The starting design was a 66-residue minibinder that lay with its first helix against a bacterial nucleotidyltransferase domain-containing protein, supported by the following loop and part of its second helix.

Target sequence, possibly one domain of the protein: MNKKAAVNVASRKYNPREKISRRAINSVVQRIISHYDVEKIILFGSYAYGNPMEGSDVDILVVMNHNKTNNRKQMFEISRMLAPREFPMDIIVRTPNDIQTRIPQGDWFLKDIVEKGLILFDRTR

Starting binder: MSEQDAERLEDVRYALKRHPEFNTEKKLRKALKFVERLAKSSSDPVIDYVLEEVRERLEELEEEKR

A model of the two together, with the target as the first chain:
Amino acid sequence: MNKKAAVNVASRKYNPREKISRRAINSVVQRIISHYDVEKIILFGSYAYGNPMEGSDVDILVVMNHNKTNNRKQMFEISRMLAPREFPMDIIVRTPNDIQTRIPQGDWFLKDIVEKGLILFDRTR
Amino acid sequence: MSEQDAERLEDVRYALKRHPEFNTEKKLRKALKFVERLAKSSSDPVIDYVLEEVRERLEELEEEKR
Repeated sequence: MNKKAAVNVASRKYNPREKISRRAINSVVQRIISHYDVEKIILFGSYAYGNPMEGSDVDILVVMNHNKTNNRKQMFEISRMLAPREFPMDIIVRTPNDIQTRIPQGDWFLKDIVEKGLILFDRTR
Repeated sequence: MSEQDAERLEDVRYALKRHPEFNTEKKLRKALKFVERLAKSSSDPVIDYVLEEVRERLEELEEEKR
């Protein structure tokens, strides 16, 4: 049953017994792409390939260029922009150059995400 | 250790904790090969910690097959 919460709460406590909806995930994706010049956003992990269990975090890879010292600092900036969040989410940032160079060098983790993940946003039309 | 290697090492730790699909023997042995290579060229203590985690997970998988 849907509850009307619009009056009292700018954010609400995450309920780990509920699976996070695709609509909620897409809402976060839209916030990210409205603030940053993003090439691609890919959902991976149990929400992309499996049957997420209660309490599973949503895993996304954000492919974007940036001018921060490293990918982790850009990830922190996105996390700060998204706060307060309705649900837990793990964000990994990599540049397009990281993708292009690291997968041929044998980065199987990034390869699995790019090849098996669910594309939520792709700037190329 | 390079920035790229440090990020990849963190990806290994993340995958061990969060991605059951990473728990295949094939993928864990690839991760082991990578982390062992880092251990030969760097003395960063985090490398030894990740080595232990990967080896422990491989042992758990072998025991599950018995």

All structures and outcomes here were computed, so statements about binding describe the quality of a predicted interface and were never tested experimentally.

On helix 1, binder Q4 and E7 met target R102, R8 lay against target D107, and D11 formed a salt bridge with target R94. Binder Y14 and A15 touched target F109, while R18, in the loop, paired with target D57 and D90. Binder F22 and K30 rested on target W108. Each candidate was made from, and compared with, the best design up to that point, called the reference.

The first candidate was Y14L. The binder's tyrosine had touched target F44, D90, I92 and F109 and hydrogen-bonded to D59 and D90. Predicted binding was stronger, and this became the reference. Leucine lost the hydrogen bonds and only grazed target D90, I92 and F109, so the contacts did not explain the gain.

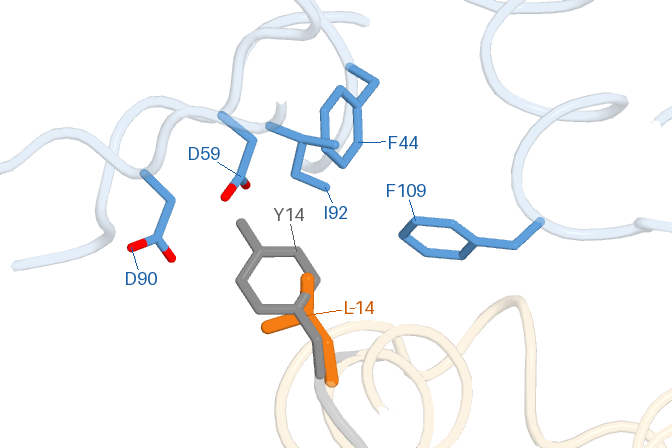
Y14L beside target F44, D59, D90, I92 and F109, with the old side chain in gray, the new one in orange and target residues in blue. The close-ups each come from a single predicted structure, whose polar contacts are dashed; the text follows the consensus of the predictions, so the two can differ.

A15I enlarged a helix 1 alanine that had touched only target F109. The substitution was predicted to be beneficial and was kept. Isoleucine reached both target W108 and F109, while binder F22 left W108 and met target Y49. A larger nonpolar side chain probably covered the two neighboring rings better than a methyl group could.

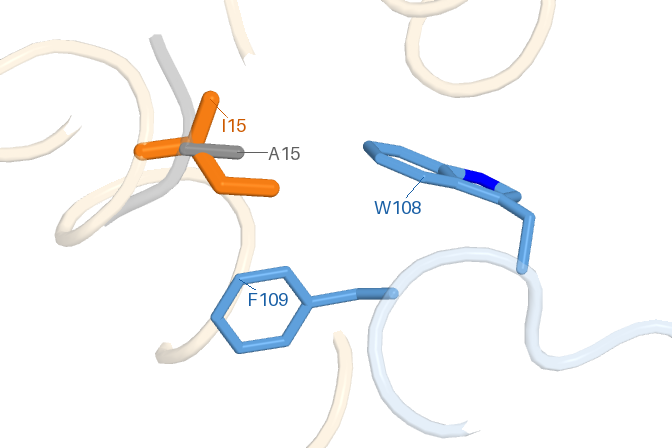
A15I with target W108 and F109.

D11S replaced the helix 1 aspartate that paired with target R94, touched F109 and sat near the like-charged D107. The modelled interaction got weaker, so D11 stayed. Serine retained only the F109 contact, suggesting that the salt bridge was worth more than any relief from repulsion by D107.

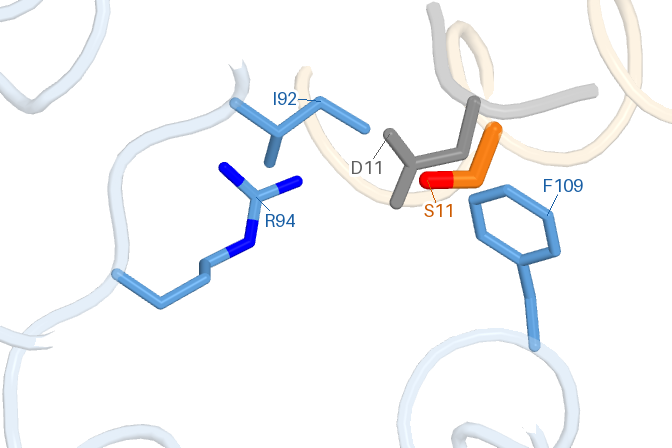
D11S with target I92, R94 and F109.

E7W/R8K/F22Y/A31N spanned both helices and the loop. Binder E7 had hydrogen-bonded to target N71 and paired with R94 and R102, while R8 had engaged target G106 and D107. F22 had touched target Y49, F109 and D112, and A31 target W108. The candidate was far inferior by the score and was dropped. It could not be placed reliably on the target. Losing the acid at position 7 was a plausible cause, though the four effects could not be separated.

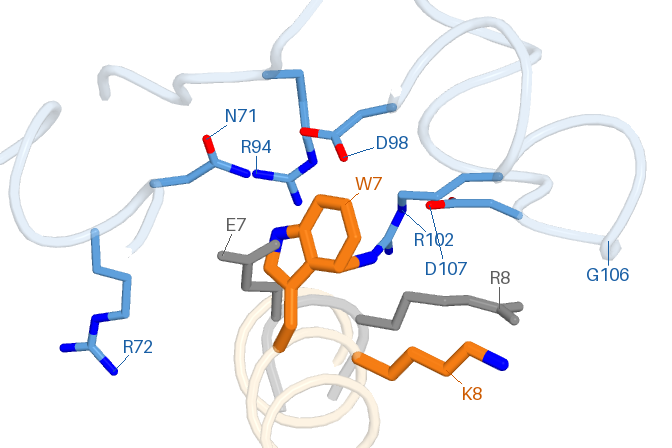
E7W and R8K with target N71, R94, R102, G106 and D107.

I15E put an acid in place of the isoleucine lying across target W108 and F109. This was expected to reduce affinity, and I15 was retained. Glutamate still touched F109 but lost W108 and came near target D112. Poorer coverage of the rings and repulsion between the acids probably both contributed.

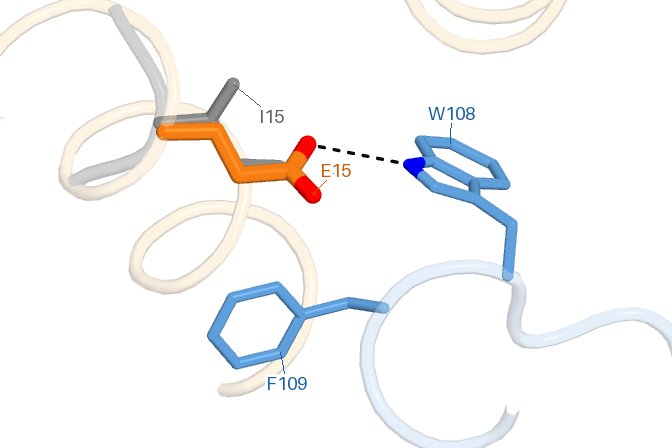
I15E beside target W108 and F109.

On helix 2, A31Y exchanged an alanine touching target W108 for an aromatic residue. Predicted binding was weaker, and the reference stood. Tyrosine also touched W108, but binder I15 no longer did, so the added bulk may have displaced a more useful contact.

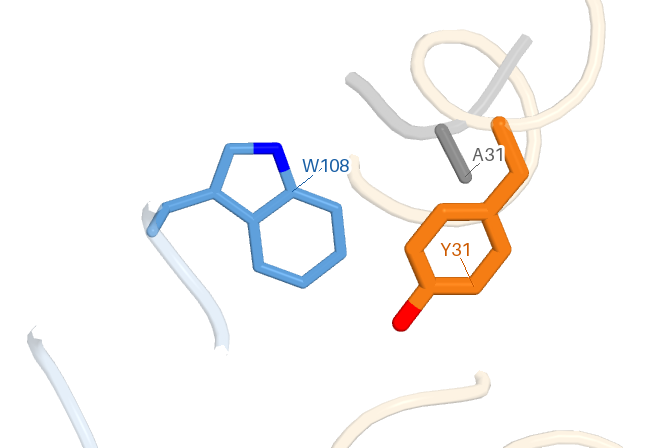
A31Y beside target W108.

A31F replaced the same alanine against target W108, this time with a ring lacking the hydroxyl. It was predicted to be strongly deleterious and was discarded. Phenylalanine kept the W108 contact, but binder R8 lost its salt bridge to target D107 and binder E21 left target Y49. Both aromatics were probably too large here, and tyrosine's hydroxyl was unlikely to have been the problem.

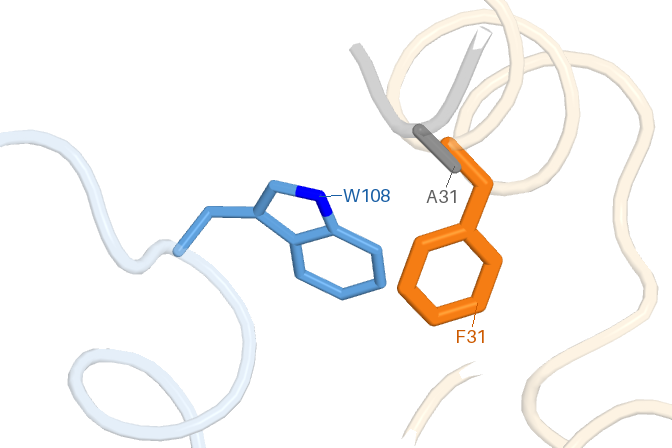
A31F beside target W108.

E7D shortened the helix 1 acid that hydrogen-bonded to target N71 and formed salt bridges with R94 and R102. The modelled interaction got stronger, and D7 was carried forward. Aspartate preserved those bonds and lay against R102, while binder L14 settled onto target F44 and D90. The shorter side chain may have let the helix seat more closely without giving up its charge pairing.

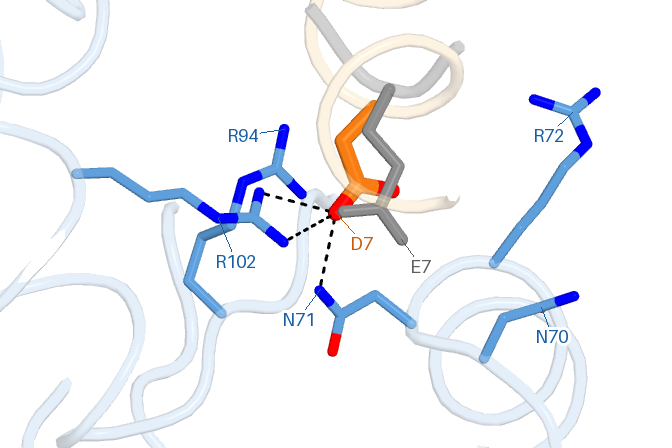
E7D among target N70, N71, R72, R94 and R102.

E10D made the same shortening one helical turn along, where glutamate had only brushed target R72. It was predicted to be neutral and was not adopted. Aspartate did form a salt bridge with R72, but ion pairs compete with water, which may explain why this one added nothing evident.

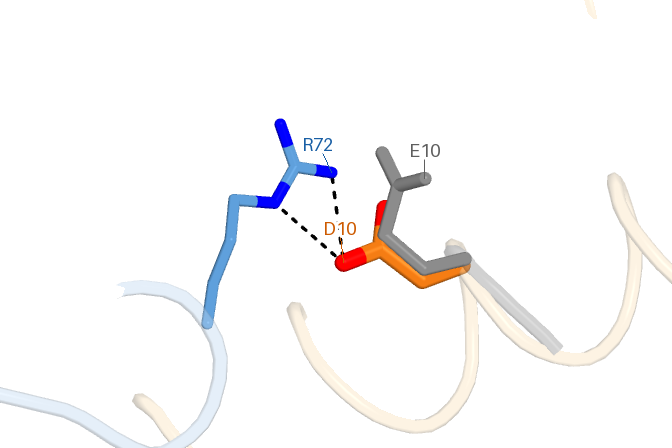
E10D with target R72.

K27M removed the charge from a helix 2 position resting on target W108. This candidate was superior by the score and became the reference. Methionine kept that contact, although binder R18 lost its salt bridge to target D57 and binder F22 left target Y49. A flexible nonpolar side chain may have suited the tryptophan better, but the contacts alone did not account for the result.

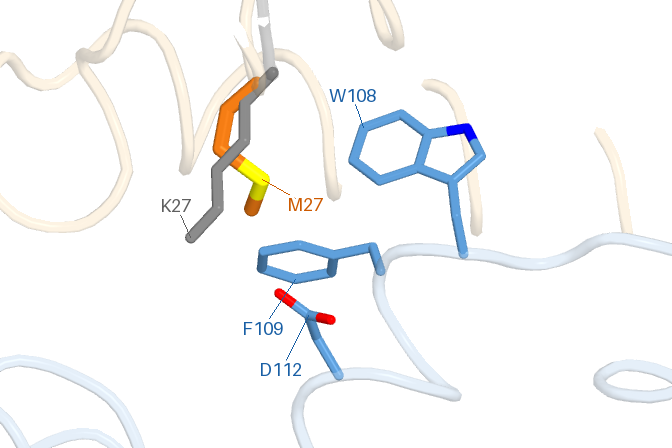
K27M with target W108, F109 and D112.

Q4L/R8W/H19N/P20M altered helix 1 and the loop. Binder Q4 had touched target R102 and hydrogen-bonded to Q105, R8 had paired with target D107, and H19 and P20 had met target D57 and M53, respectively. Predicted binding was much weaker, and none of the substitutions was kept. No dependable binding geometry emerged. Loss of the polar contacts at positions 4 and 8 may have mattered, but neither was changed alone.

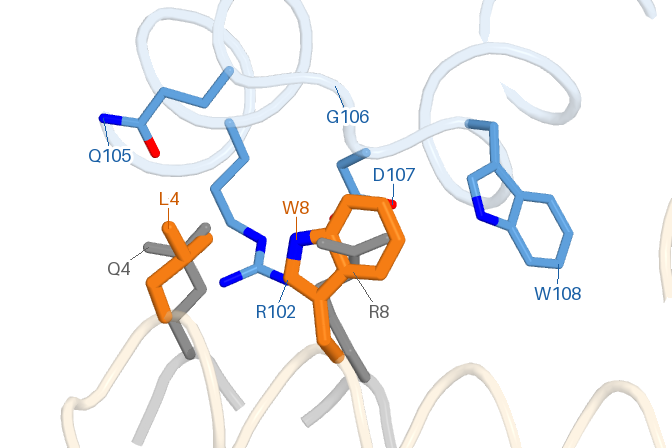
R8W and Q4L with target R102, Q105, G106, D107 and W108.

L14I/R18K/H19G/F22E changed the far end of helix 1 and the loop. Binder L14 had touched target F44, D90 and F109, whereas R18 by then had no stable partner. H19 had rested on target D57, and F22 on target F44, G45, D59 and F109. The set was expected to enhance affinity, and all four were carried forward. I14 touched target D90, K18 paired with target D59, and G19 and E22 made no lasting contact. Elsewhere, binder E3 and D7 gained salt bridges to target R72. Releasing much of the loop may have let the helix pair its charges better, though no single substitution could be credited.

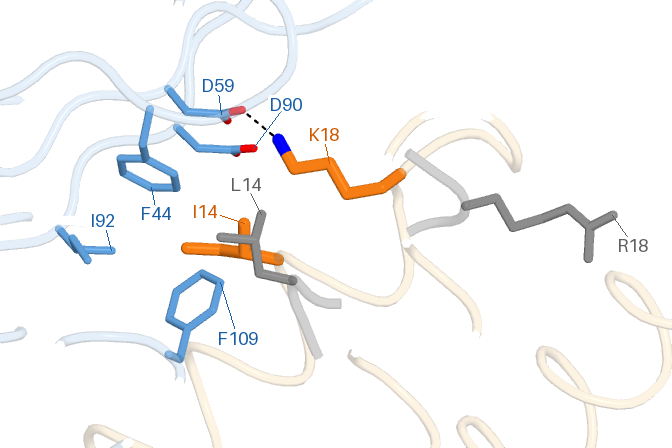
L14I and R18K with target F44, D59, D90, I92 and F109.

In I15L/E21D/K30Y/A31G, binder I15, K30 and A31 had all touched target W108, with I15 also reaching F109, while E21 had no regular partner. The modelled interaction weakened, leaving the reference in place. L15 and Y30 kept their positions' contacts and D21 remained free, but G31 scarcely reached W108 and binder R8 lost its salt bridge to target D107. Glycine might have loosened helix 2, although its effect was not isolated.

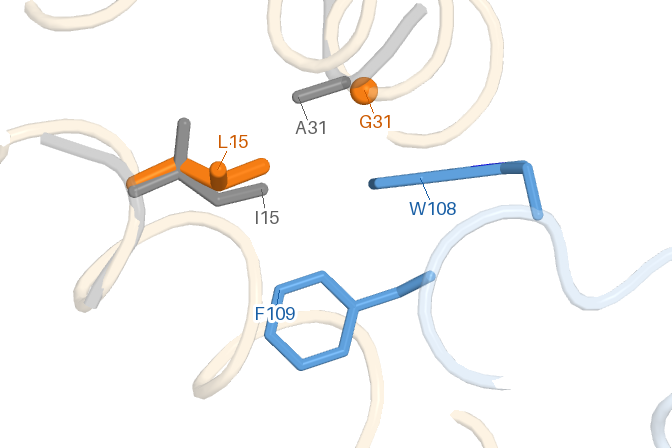
I15L and A31G with target W108 and F109.

D7Q put a neutral amide where aspartate had hydrogen-bonded to target N71 and paired with R72 and R102. It was expected to reduce affinity sharply, so D7 stayed. The binder's position became too uncertain to assign contacts. Since glutamine can hydrogen-bond and is about the size of the original glutamate, the missing negative charge was the likely cause.

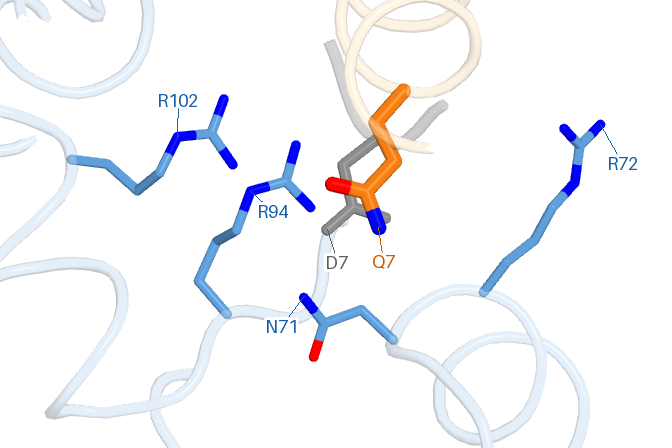
D7Q among target N71, R72, R94 and R102.

R8H/D11E/I14V/I15F ran along helix 1. Binder R8 and D11 had paired with target D107 and R94, respectively, I14 had touched target D90, and I15 had covered target W108 and F109. The candidate was inferior by the score and was set aside. E11 kept its salt bridge and reached target L110, V14 met target F44, I92 and F109, and F15 retained both rings. H8 only skimmed target D107 and W108. The added contacts may not have offset the lost R8 salt bridge, but the cause remained unresolved.

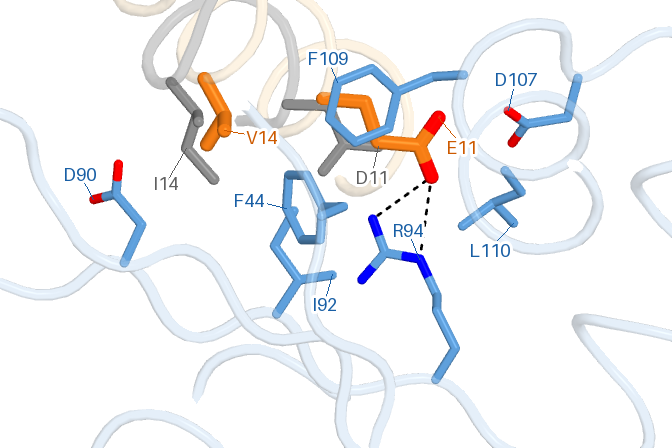
D11E and I14V with target F44, D90, I92, R94, F109 and L110.

E22D shortened a loop acid that had no persistent contact with the target. Predicted binding was essentially unchanged, and E22 remained. Aspartate found no partner either, consistent with this position having left the interface.

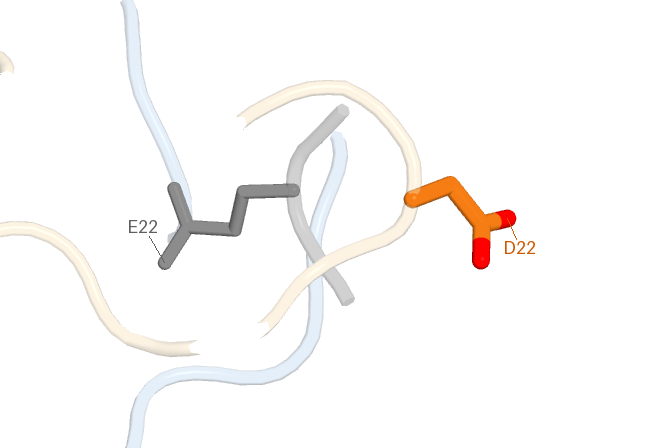
E22D, with the old binder laid onto the new pose and no target residue close enough to draw.

R8K/D11R/E22L/K30Y replaced the binder's salt-bridge partners for target D107 and R94, along with the free E22 and the K30 that touched target W108. The combination was predicted to be highly deleterious and was rejected. It gave no trustworthy arrangement on the target. Arginine at position 11 would have faced target R94 with a like charge, a reasonable suspect given the D11S result, though the other substitutions could have contributed.

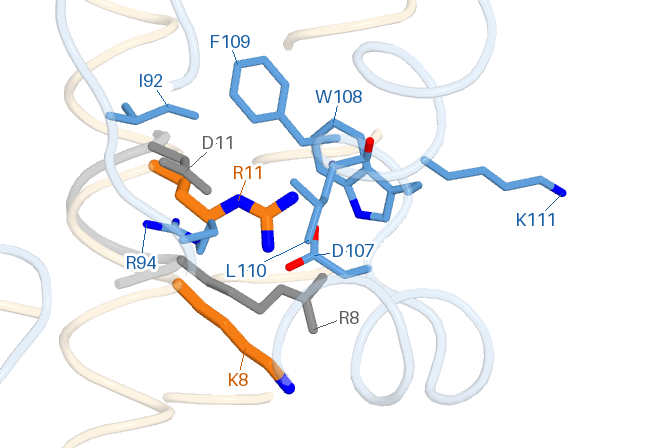
D11R and R8K, laid onto the earlier design's pose, with target R94, D107, W108 and F109.

D7W introduced a large aromatic residue where aspartate had engaged target N71, R72, R94 and R102. The modelled interaction became far weaker, and D7 was again retained. New contacts could not be read with confidence. Bulk may have added to the penalty, but the feature shared with D7Q was the loss of an acid among the target's arginines.

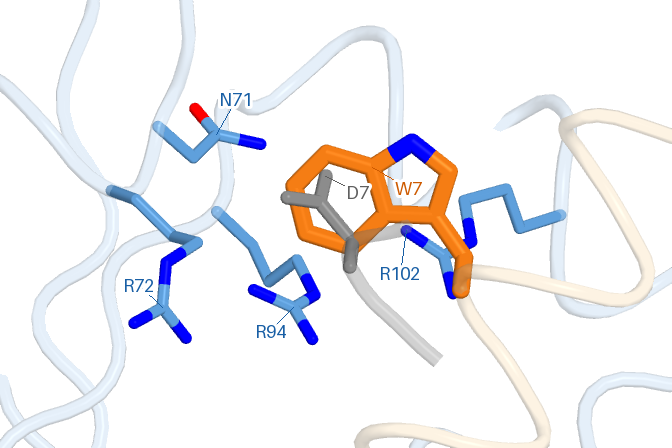
D7W among target N71, R72, R94 and R102.

A6E added an acid to helix 1 where alanine had lightly touched target R72. It was predicted to be neutral, and the reference was unchanged. Glutamate made no sustained contact. Binder E3 gained a hydrogen bond to the backbone of target N71, but E3 and D7 lost their salt bridges to target R72, as did R8 to target D107. These shifts did not explain the even outcome.

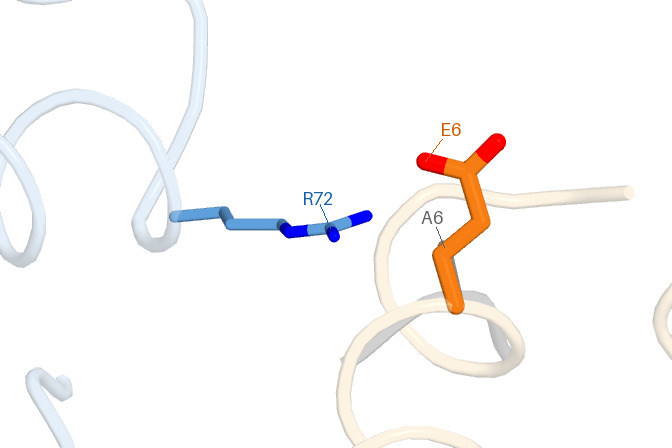
A6E with target R72.

The best design overall was the reference established by L14I/R18K/H19G/F22E. Relative to the start it carried E7D/Y14I/A15I/R18K/H19G/F22E/K27M, and its predicted binding was far stronger, with a confidently modelled interface.

Final binder: MSEQDADRLEDVRIILKKGPEENTEKMLRKALKFVERLAKSSSDPVIDYVLEEVRERLEELEEEKR

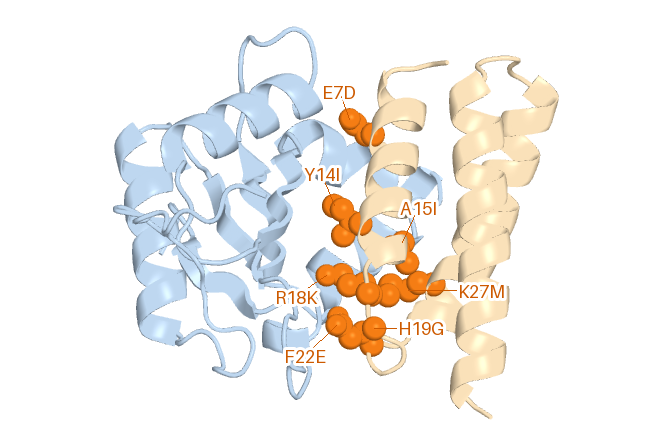
The whole final complex, with the target in pale blue, the binder in pale orange and side chains that differ from the start as orange spheres.

The predictions favored a binder whose first helix matched the target's charges. The clearest preference was for an acid at position 7, aspartate over glutamate, facing target N71, R72, R94 and R102. Aspartate at position 11, paired with target R94, was also favored. The best design retained Q4 against target Q105 and R8 against target D107, paired E3 with target R72, and set K17 and K18 against the target's acidic D57, D59 and D90, although none of these binder residues was tested alone.

Around target W108 and F109, the predictions favored nonpolar side chains of modest size: isoleucine at binder position 15, methionine at 27 and alanine at 31. At position 14, leucine was preferred to tyrosine, and isoleucine served in the best combination. Contacts from binder loop positions 19 to 22 appeared dispensable in that combination. The changes to avoid, by these predictions, were removing the acid at 7 or 11, placing an acid at 15, and putting an aromatic ring at 31.